Designing a nanobody against a Sphingomonadales DUF2141 protein

How can a binder cover a surface where greasy side chains lie beside charged ones? This site on a DUF2141 domain-containing protein from Sphingomonadales mixes aromatics and leucines with arginines, aspartates and exposed backbone. Burying nonpolar surface is generally favorable, but burying a charge without a partner is costly.

Target sequence: MKRIARNHISLGMNISSSRASLASLAVVIASLGNPAVAEVVGADAAACSDPSAAAVRVHITGFKTGDGSVRVQAYGSNPADFLATGKWVRRVEVQLQGRRSLDVCLRLPHFGDYAVAVRHDANANRKSDWNDGGGFSRNPRLSLFHLKPAYADVAVTVSRDTPAIPIVMNYRQGFSIAPMRDAARR

Starting nanobody: QVQLQESGGGLVQAGGSLRLSCAASGRTDEINVFGWFRQAPGTEREFVAAIEVSDGSTYYADSVKGRFTISIDKAKNTVYLQMNSLKPEDTAVYYCAARRMDHLLGAYVYWGQGTQVTVSS

A model of the two together, with the target as the first chain:
Amino acid sequence: MKRIARNHISLGMNISSSRASLASLAVVIASLGNPAVAEVVGADAAACSDPSAAAVRVHITGFKTGDGSVRVQAYGSNPADFLATGKWVRRVEVQLQGRRSLDVCLRLPHFGDYAVAVRHDANANRKSDWNDGGGFSRNPRLSLFHLKPAYADVAVTVSRDTPAIPIVMNYRQGFSIAPMRDAARR
Amino acid sequence: QVQLQESGGGLVQAGGSLRLSCAASGRTDEINVFGWFRQAPGTEREFVAAIEVSDGSTYYADSVKGRFTISIDKAKNTVYLQMNSLKPEDTAVYYCAARRMDHLLGAYVYWGQGTQVTVSS
Repeated sequence: MKRIARNHISLGMNISSSRASLASLAVVIASLGNPAVAEVVGADAAACSDPSAAAVRVHITGFKTGDGSVRVQAYGSNPADFLATGKWVRRVEVQLQGRRSLDVCLRLPHFGDYAVAVRHDANANRKSDWNDGGGFSRNPRLSLFHLKPAYADVAVTVSRDTPAIPIVMNYRQGFSIAPMRDAARR
Repeated sequence: QVQLQESGGGLVQAGGSLRLSCAASGRTDEINVFGWFRQAPGTEREFVAAIEVSDGSTYYADSVKGRFTISIDKAKNTVYLQMNSLKPEDTAVYYCAARRMDHLLGAYVYWGQGTQVTVSS
């Protein structure tokens, strides 16, 4: 029974002769509470576990720093409302607390089409857009002079079975706006 | 809150030069990047050049590198595009753009109305 590191599950490890037990390995991994995500945070966290709620989970990665706050906003199906002041249908704000990724749930008024926007406000004392970040559902390309993607390029249809929406954060790098993958070597 | 006025367009023979100007007015102390774009009939607007206001660093599209120079006179709030060795392919309406510093990717971008440049063979 000792095919895996003592406090793990299982892997499989052992090849082949190793049969086997990969199915049981999968079960062991689930039993060990393989975390679905470290934690879904924010005011709407419970809604993504509520089968009676319209909700969507947003999985945000690529934060340049773990400092500051994150604002996640959903906009409904009217393209004219997208990124318009006060026209979001749901907003959740959380502190990043050293995290470089984050899962947030958004409770929605109903299933349907939504655009999700994420803002990272890393600090107030830098007064520069070098440390502040942004991202959108469907991860469109951004540029310094085209900051609002078209609604059609970012809209996601949310249903009961919609998987978490992945969003990769973008930051200014010289004359481009892009993910910081190179900064961490990935 | 920011107004941009381009000038200096016109007709020029291939191999010639033109200098475009973009005068900015309004809340200009918050502009962090100026850019030039162009659009020929039947095409999408394309990037030409940009300048960072704070340190004067520049960036150019490959098609104009070595021929065009962007510069800024901060005292006049005016951005220039010196266009040398002009080709018929440079024929377009040229637009000035200004990015006003705001937080995050929600910064405002302002556009001028454009100035026509025509390069004849």

All structures and outcomes here are model predictions, so experiments might show something different. Numbering is sequential along each chain, without an antibody scheme. Mutations are always in the binder, and each variant is made from and compared with the parent sequence, the best design so far.

1. What does E52F do in CDR2? Result: The calculation strongly disfavors it. The binder's E52 forms a salt bridge with target R172, which phenylalanine cannot do. Losing that pair may be the cause, but the variant has no reliable pose from which to read new contacts.

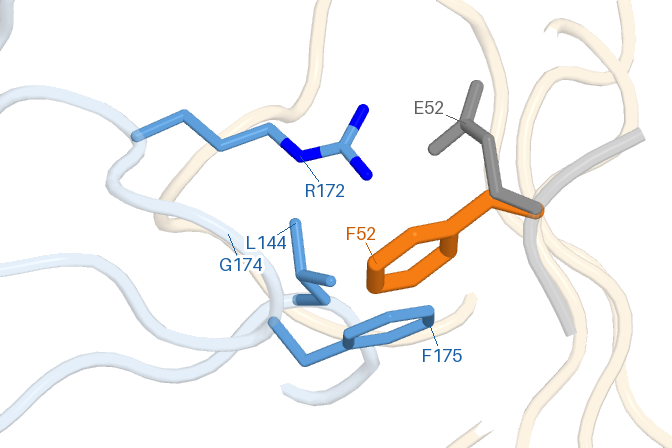
E52F overlaid on the parent's pose near target L144, R172 and F175, with the old side chain gray, the new one orange and target residues blue. Each close-up shows one of several predicted models, with close polar atoms joined by dashes; the description keeps to bonds found in a majority of the models.

2. How does R99K fare in CDR3? Result: Predicted affinity falls sharply. The binder's R99 pairs with target D129, hydrogen-bonds to the L144 backbone and rests against L144 and F145, though it lies near the like charge of R172. Lysine yields no dependable pose, so the cause is unclear, but positive charge alone seems insufficient.

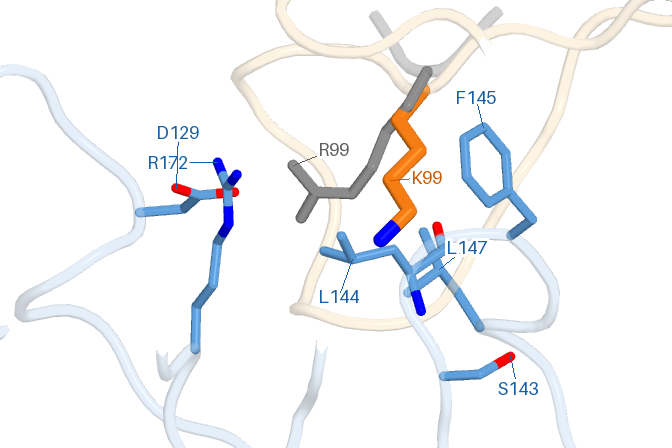
R99K overlaid on the parent's pose near target D129, L144, F145 and R172.

3. What follows from shortening the acid with E52D? Result: The modelled interface is about as good as before. Aspartate keeps the salt bridge with target R172 and also touches F175, suggesting that charge matters more than exact length. The parent sequence keeps E52.

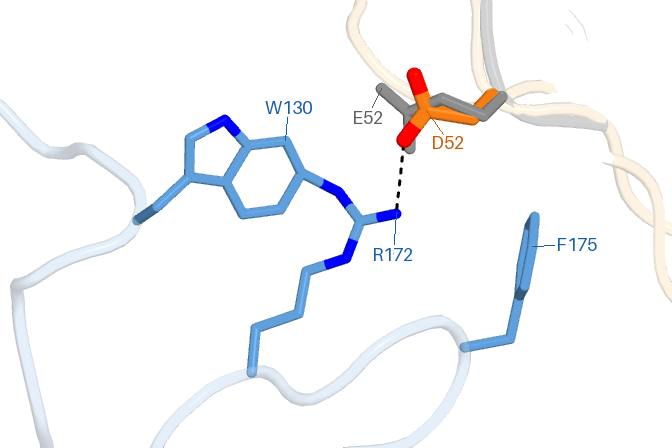
E52D with target W130, R172 and F175.

4. What is the effect of R99L? Result: Predicted affinity rises, and the mutation enters the parent sequence. Leucine gives up the salt bridge and hydrogen bond but still lies against target L144 and F145. Removing a positive charge near target R172 plausibly outweighs those losses. Elsewhere, binder L104 gains target Y171 and binder A107 gains L147, while binder V33 and M101 lose target F175 and S128, respectively.

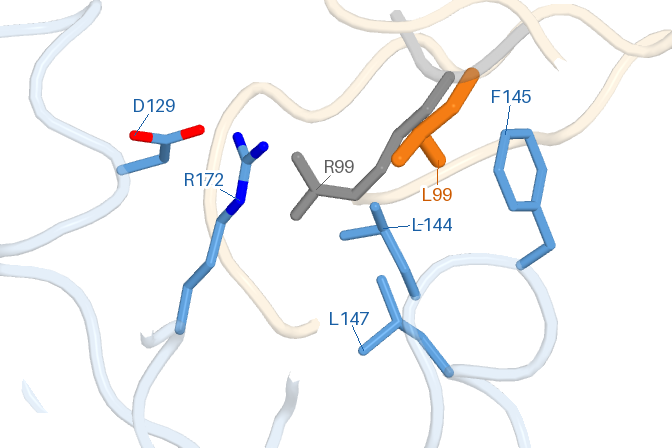
R99L with target D129, L144, F145 and R172.

5. How does reversing a CDR3 charge with D102R turn out? Result: Predicted affinity holds about level, and D102 stays. The aspartate only grazes target R126, and arginine only grazes S128 and D132, so neither charge seems to matter much. Binder L105 loses contact with target G134 at no evident cost.

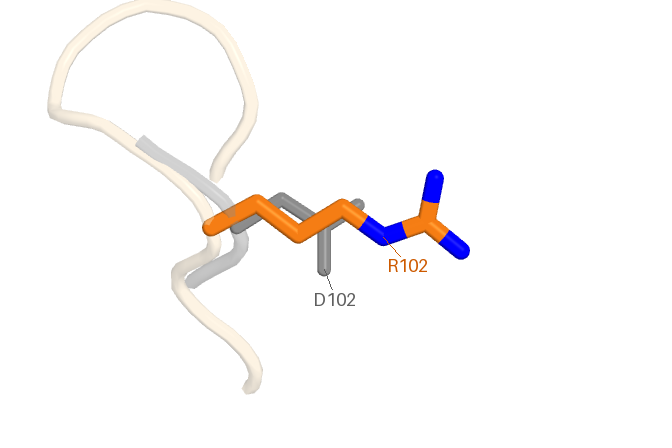
D102R, with no target residue near enough to draw.

6. What does E52F do with L99 in place? Result: The modelled interface deteriorates greatly. The ring lies against target W130, L144, R172 and F175, and binder V33 and L99 gain target W130 and L147, respectively. However, the R172 salt bridge is gone, and binder L104 leaves target Y171. The added nonpolar contact apparently cannot replace the charge pair.

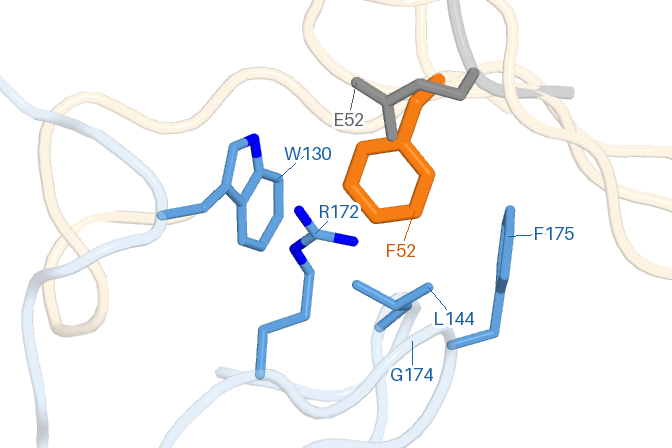
E52F with target W130, L144, R172 and F175.

7. What about E52F+M101V? Result: This pair is heavily disfavored by the calculation. In CDR3, M101 only skims target L147 and R172, whereas V101 meets W130 and forms a backbone hydrogen bond to S128. Binder F52 again trades the salt bridge for packing, and L104 loses target Y171. Since E52F alone fares similarly, this says little about valine.

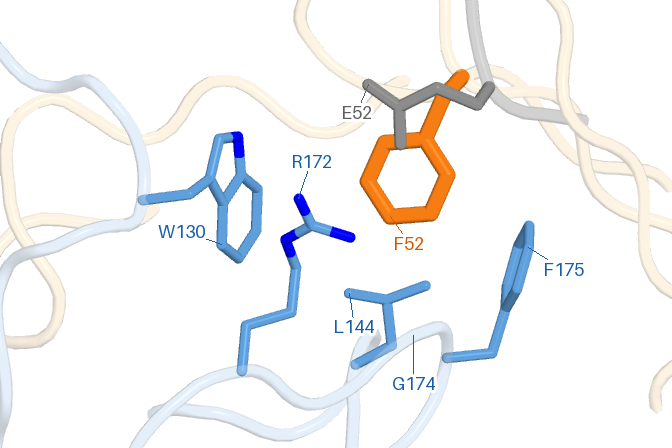
E52F with target W130, L144 and R172.

8. How does the isomer swap L99I compare? Result: Predicted affinity falls, so L99 remains. Both side chains contact target L144 and F145, and these contacts alone do not explain the difference. Isoleucine branches closer to the backbone and may shift CDR3, which would fit binder L104 losing target Y171.

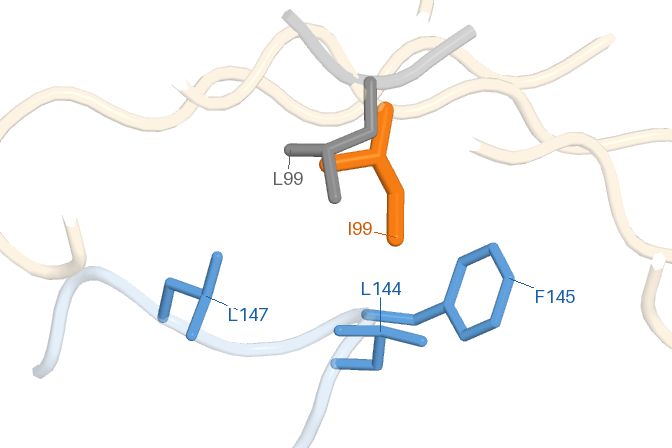
L99I with target L144, F145 and L147.

9. What happens with L105D in CDR3? Result: The modelled interface deteriorates. Leucine covers target A117, R119, G134 and F136. Aspartate forms a salt bridge with R119 but leaves the others, and binder L104 loses target Y171. Despite its arginine, this patch seems to suit a nonpolar partner better.

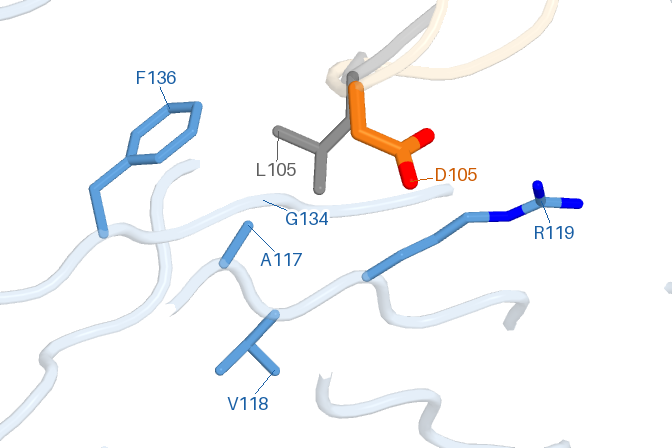
L105D with target A117, R119, G134 and F136.

10. How does E52F+H103N perform? Result: Predicted affinity drops steeply. In CDR3, N103 keeps histidine's packing against target R119 and D132 but lacks its hydrogen bond to R119. Binder F52 again has no salt bridge, V33 trades target L144 for W130, and binder L104 and L105 lose target Y171 and G134, respectively. E52F could account for the drop, leaving asparagine's effect unresolved.

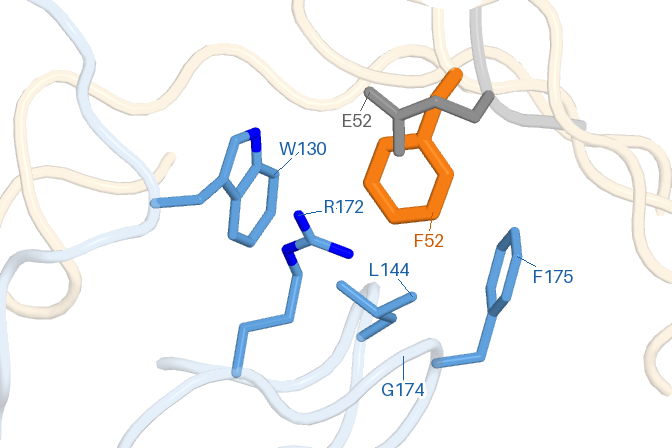
E52F with target W130, R172 and F175.

11. What does lengthening an acid with D102E do? Result: The calculation shows no clear preference, and the parent sequence is unchanged. A glancing contact with target R126 becomes an equally faint one with D129, consistent with a position at the rim of the interface.

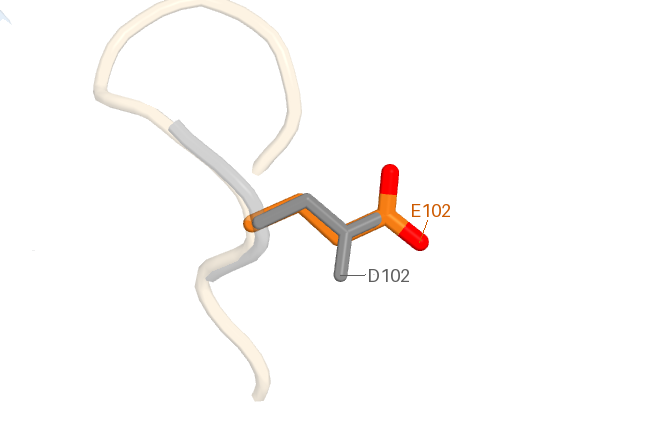
D102E, with no target residue close enough to show.

12. What comes of L104F in CDR3? Result: The modelled interface improves, and F104 is carried forward. Like leucine, the ring contacts target G133, G134, L147 and I177. It gives up Y171 but reaches L142 and N170, with a backbone hydrogen bond to D132, while binder L105 loses target G134. Glycines leave room for a broad, flat side chain, so phenylalanine probably fills this space better.

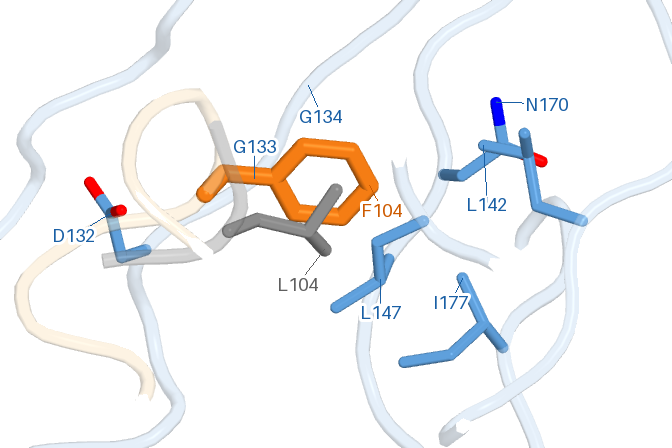
L104F with target D132, G133, G134, L142, L147, N170 and I177.

13. How does E52W+H103D fare? Result: The calculation disfavors it by a wide margin. Tryptophan lies against target L144, R172 and F175 and hydrogen-bonds to the G174 backbone, but the salt bridge is lost, as is binder V33's contact with target L144. Binder D103, like histidine, simply rests against target R119. Neither mutation is tested alone, though the outcome fits a need for an acid at 52.

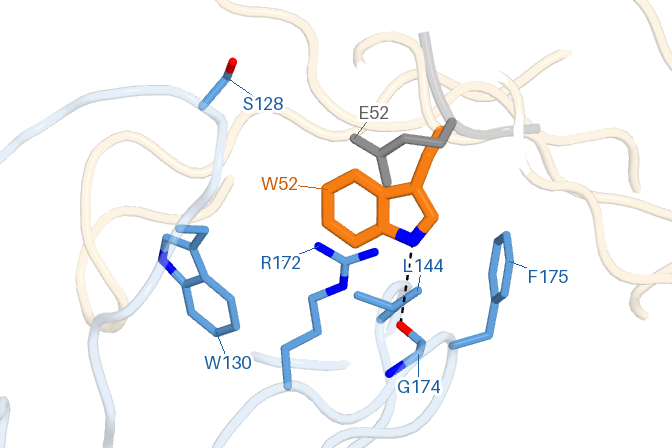
E52W with target L144, R172, G174 and F175.

14. What does the CDR3 pair M101V+A107S do? Result: Predicted affinity rises, and both mutations join the parent sequence. Valine keeps methionine's contact with target W130 but not L147, while serine touches L147 as alanine does. These contacts do not explain the gain, and neither mutation can be credited alone.

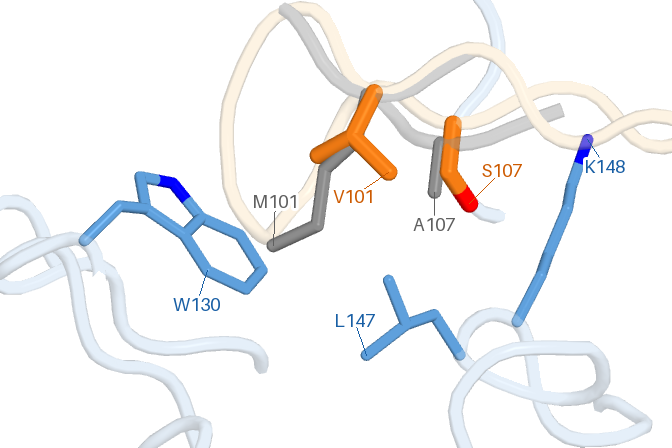
M101V+A107S with target W130, L147 and K148.

15. What is the outcome of D29E+E52F? Result: The modelled interface deteriorates, and neither mutation is kept. Position 29, in CDR1, has no lasting target contact with either acid. Binder F52 lies against target W130, L144, R172 and F175, and binder N32 gains W130. The missing salt bridge is again the likely cause.

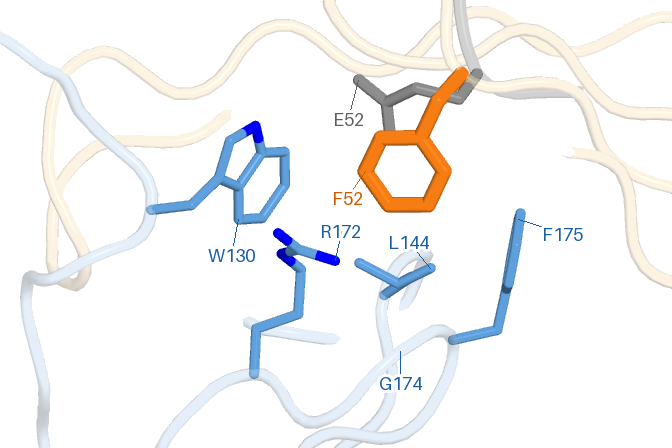
E52F with target W130, L144, R172 and F175.

The best design is variant 14, which carries R99L+M101V+L104F+A107S. The calculation favors it strongly over the starting nanobody and models its interface with confidence.

Final sequence: QVQLQESGGGLVQAGGSLRLSCAASGRTDEINVFGWFRQAPGTEREFVAAIEVSDGSTYYADSVKGRFTISIDKAKNTVYLQMNSLKPEDTAVYYCAALRVDHFLGSYVYWGQGTQVTVSS

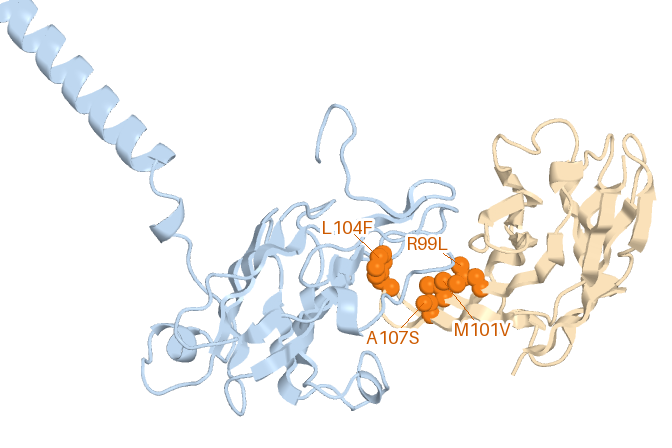
The final complex, with the target pale blue, the binder pale orange and the side chains that differ from the start as orange spheres.

What does this target want from a binder? The predictions favor a largely nonpolar interface with an acid, glutamate or aspartate, at binder position 52 facing target R172. They favor leucine at 99 against target L144 and F145, phenylalanine at 104 over target G133, G134, L142, L147 and I177, and leucine at 105 across target L83, A117, V118, R119 and F136. Binder V101 and S107, beside target W130 and L147, are supported only as a pair.

Binder V33, F37, A97 and V109 surround target F145, and binder A50 and Y59 meet target F175, though none of these is varied. Binder H103 rests on target R119 and is never changed alone, while position 102 tolerates either charge. The predictions argue against aromatics at 52, against lysine, arginine or isoleucine in place of leucine at 99, and against aspartate at 105, even though it gains a salt bridge.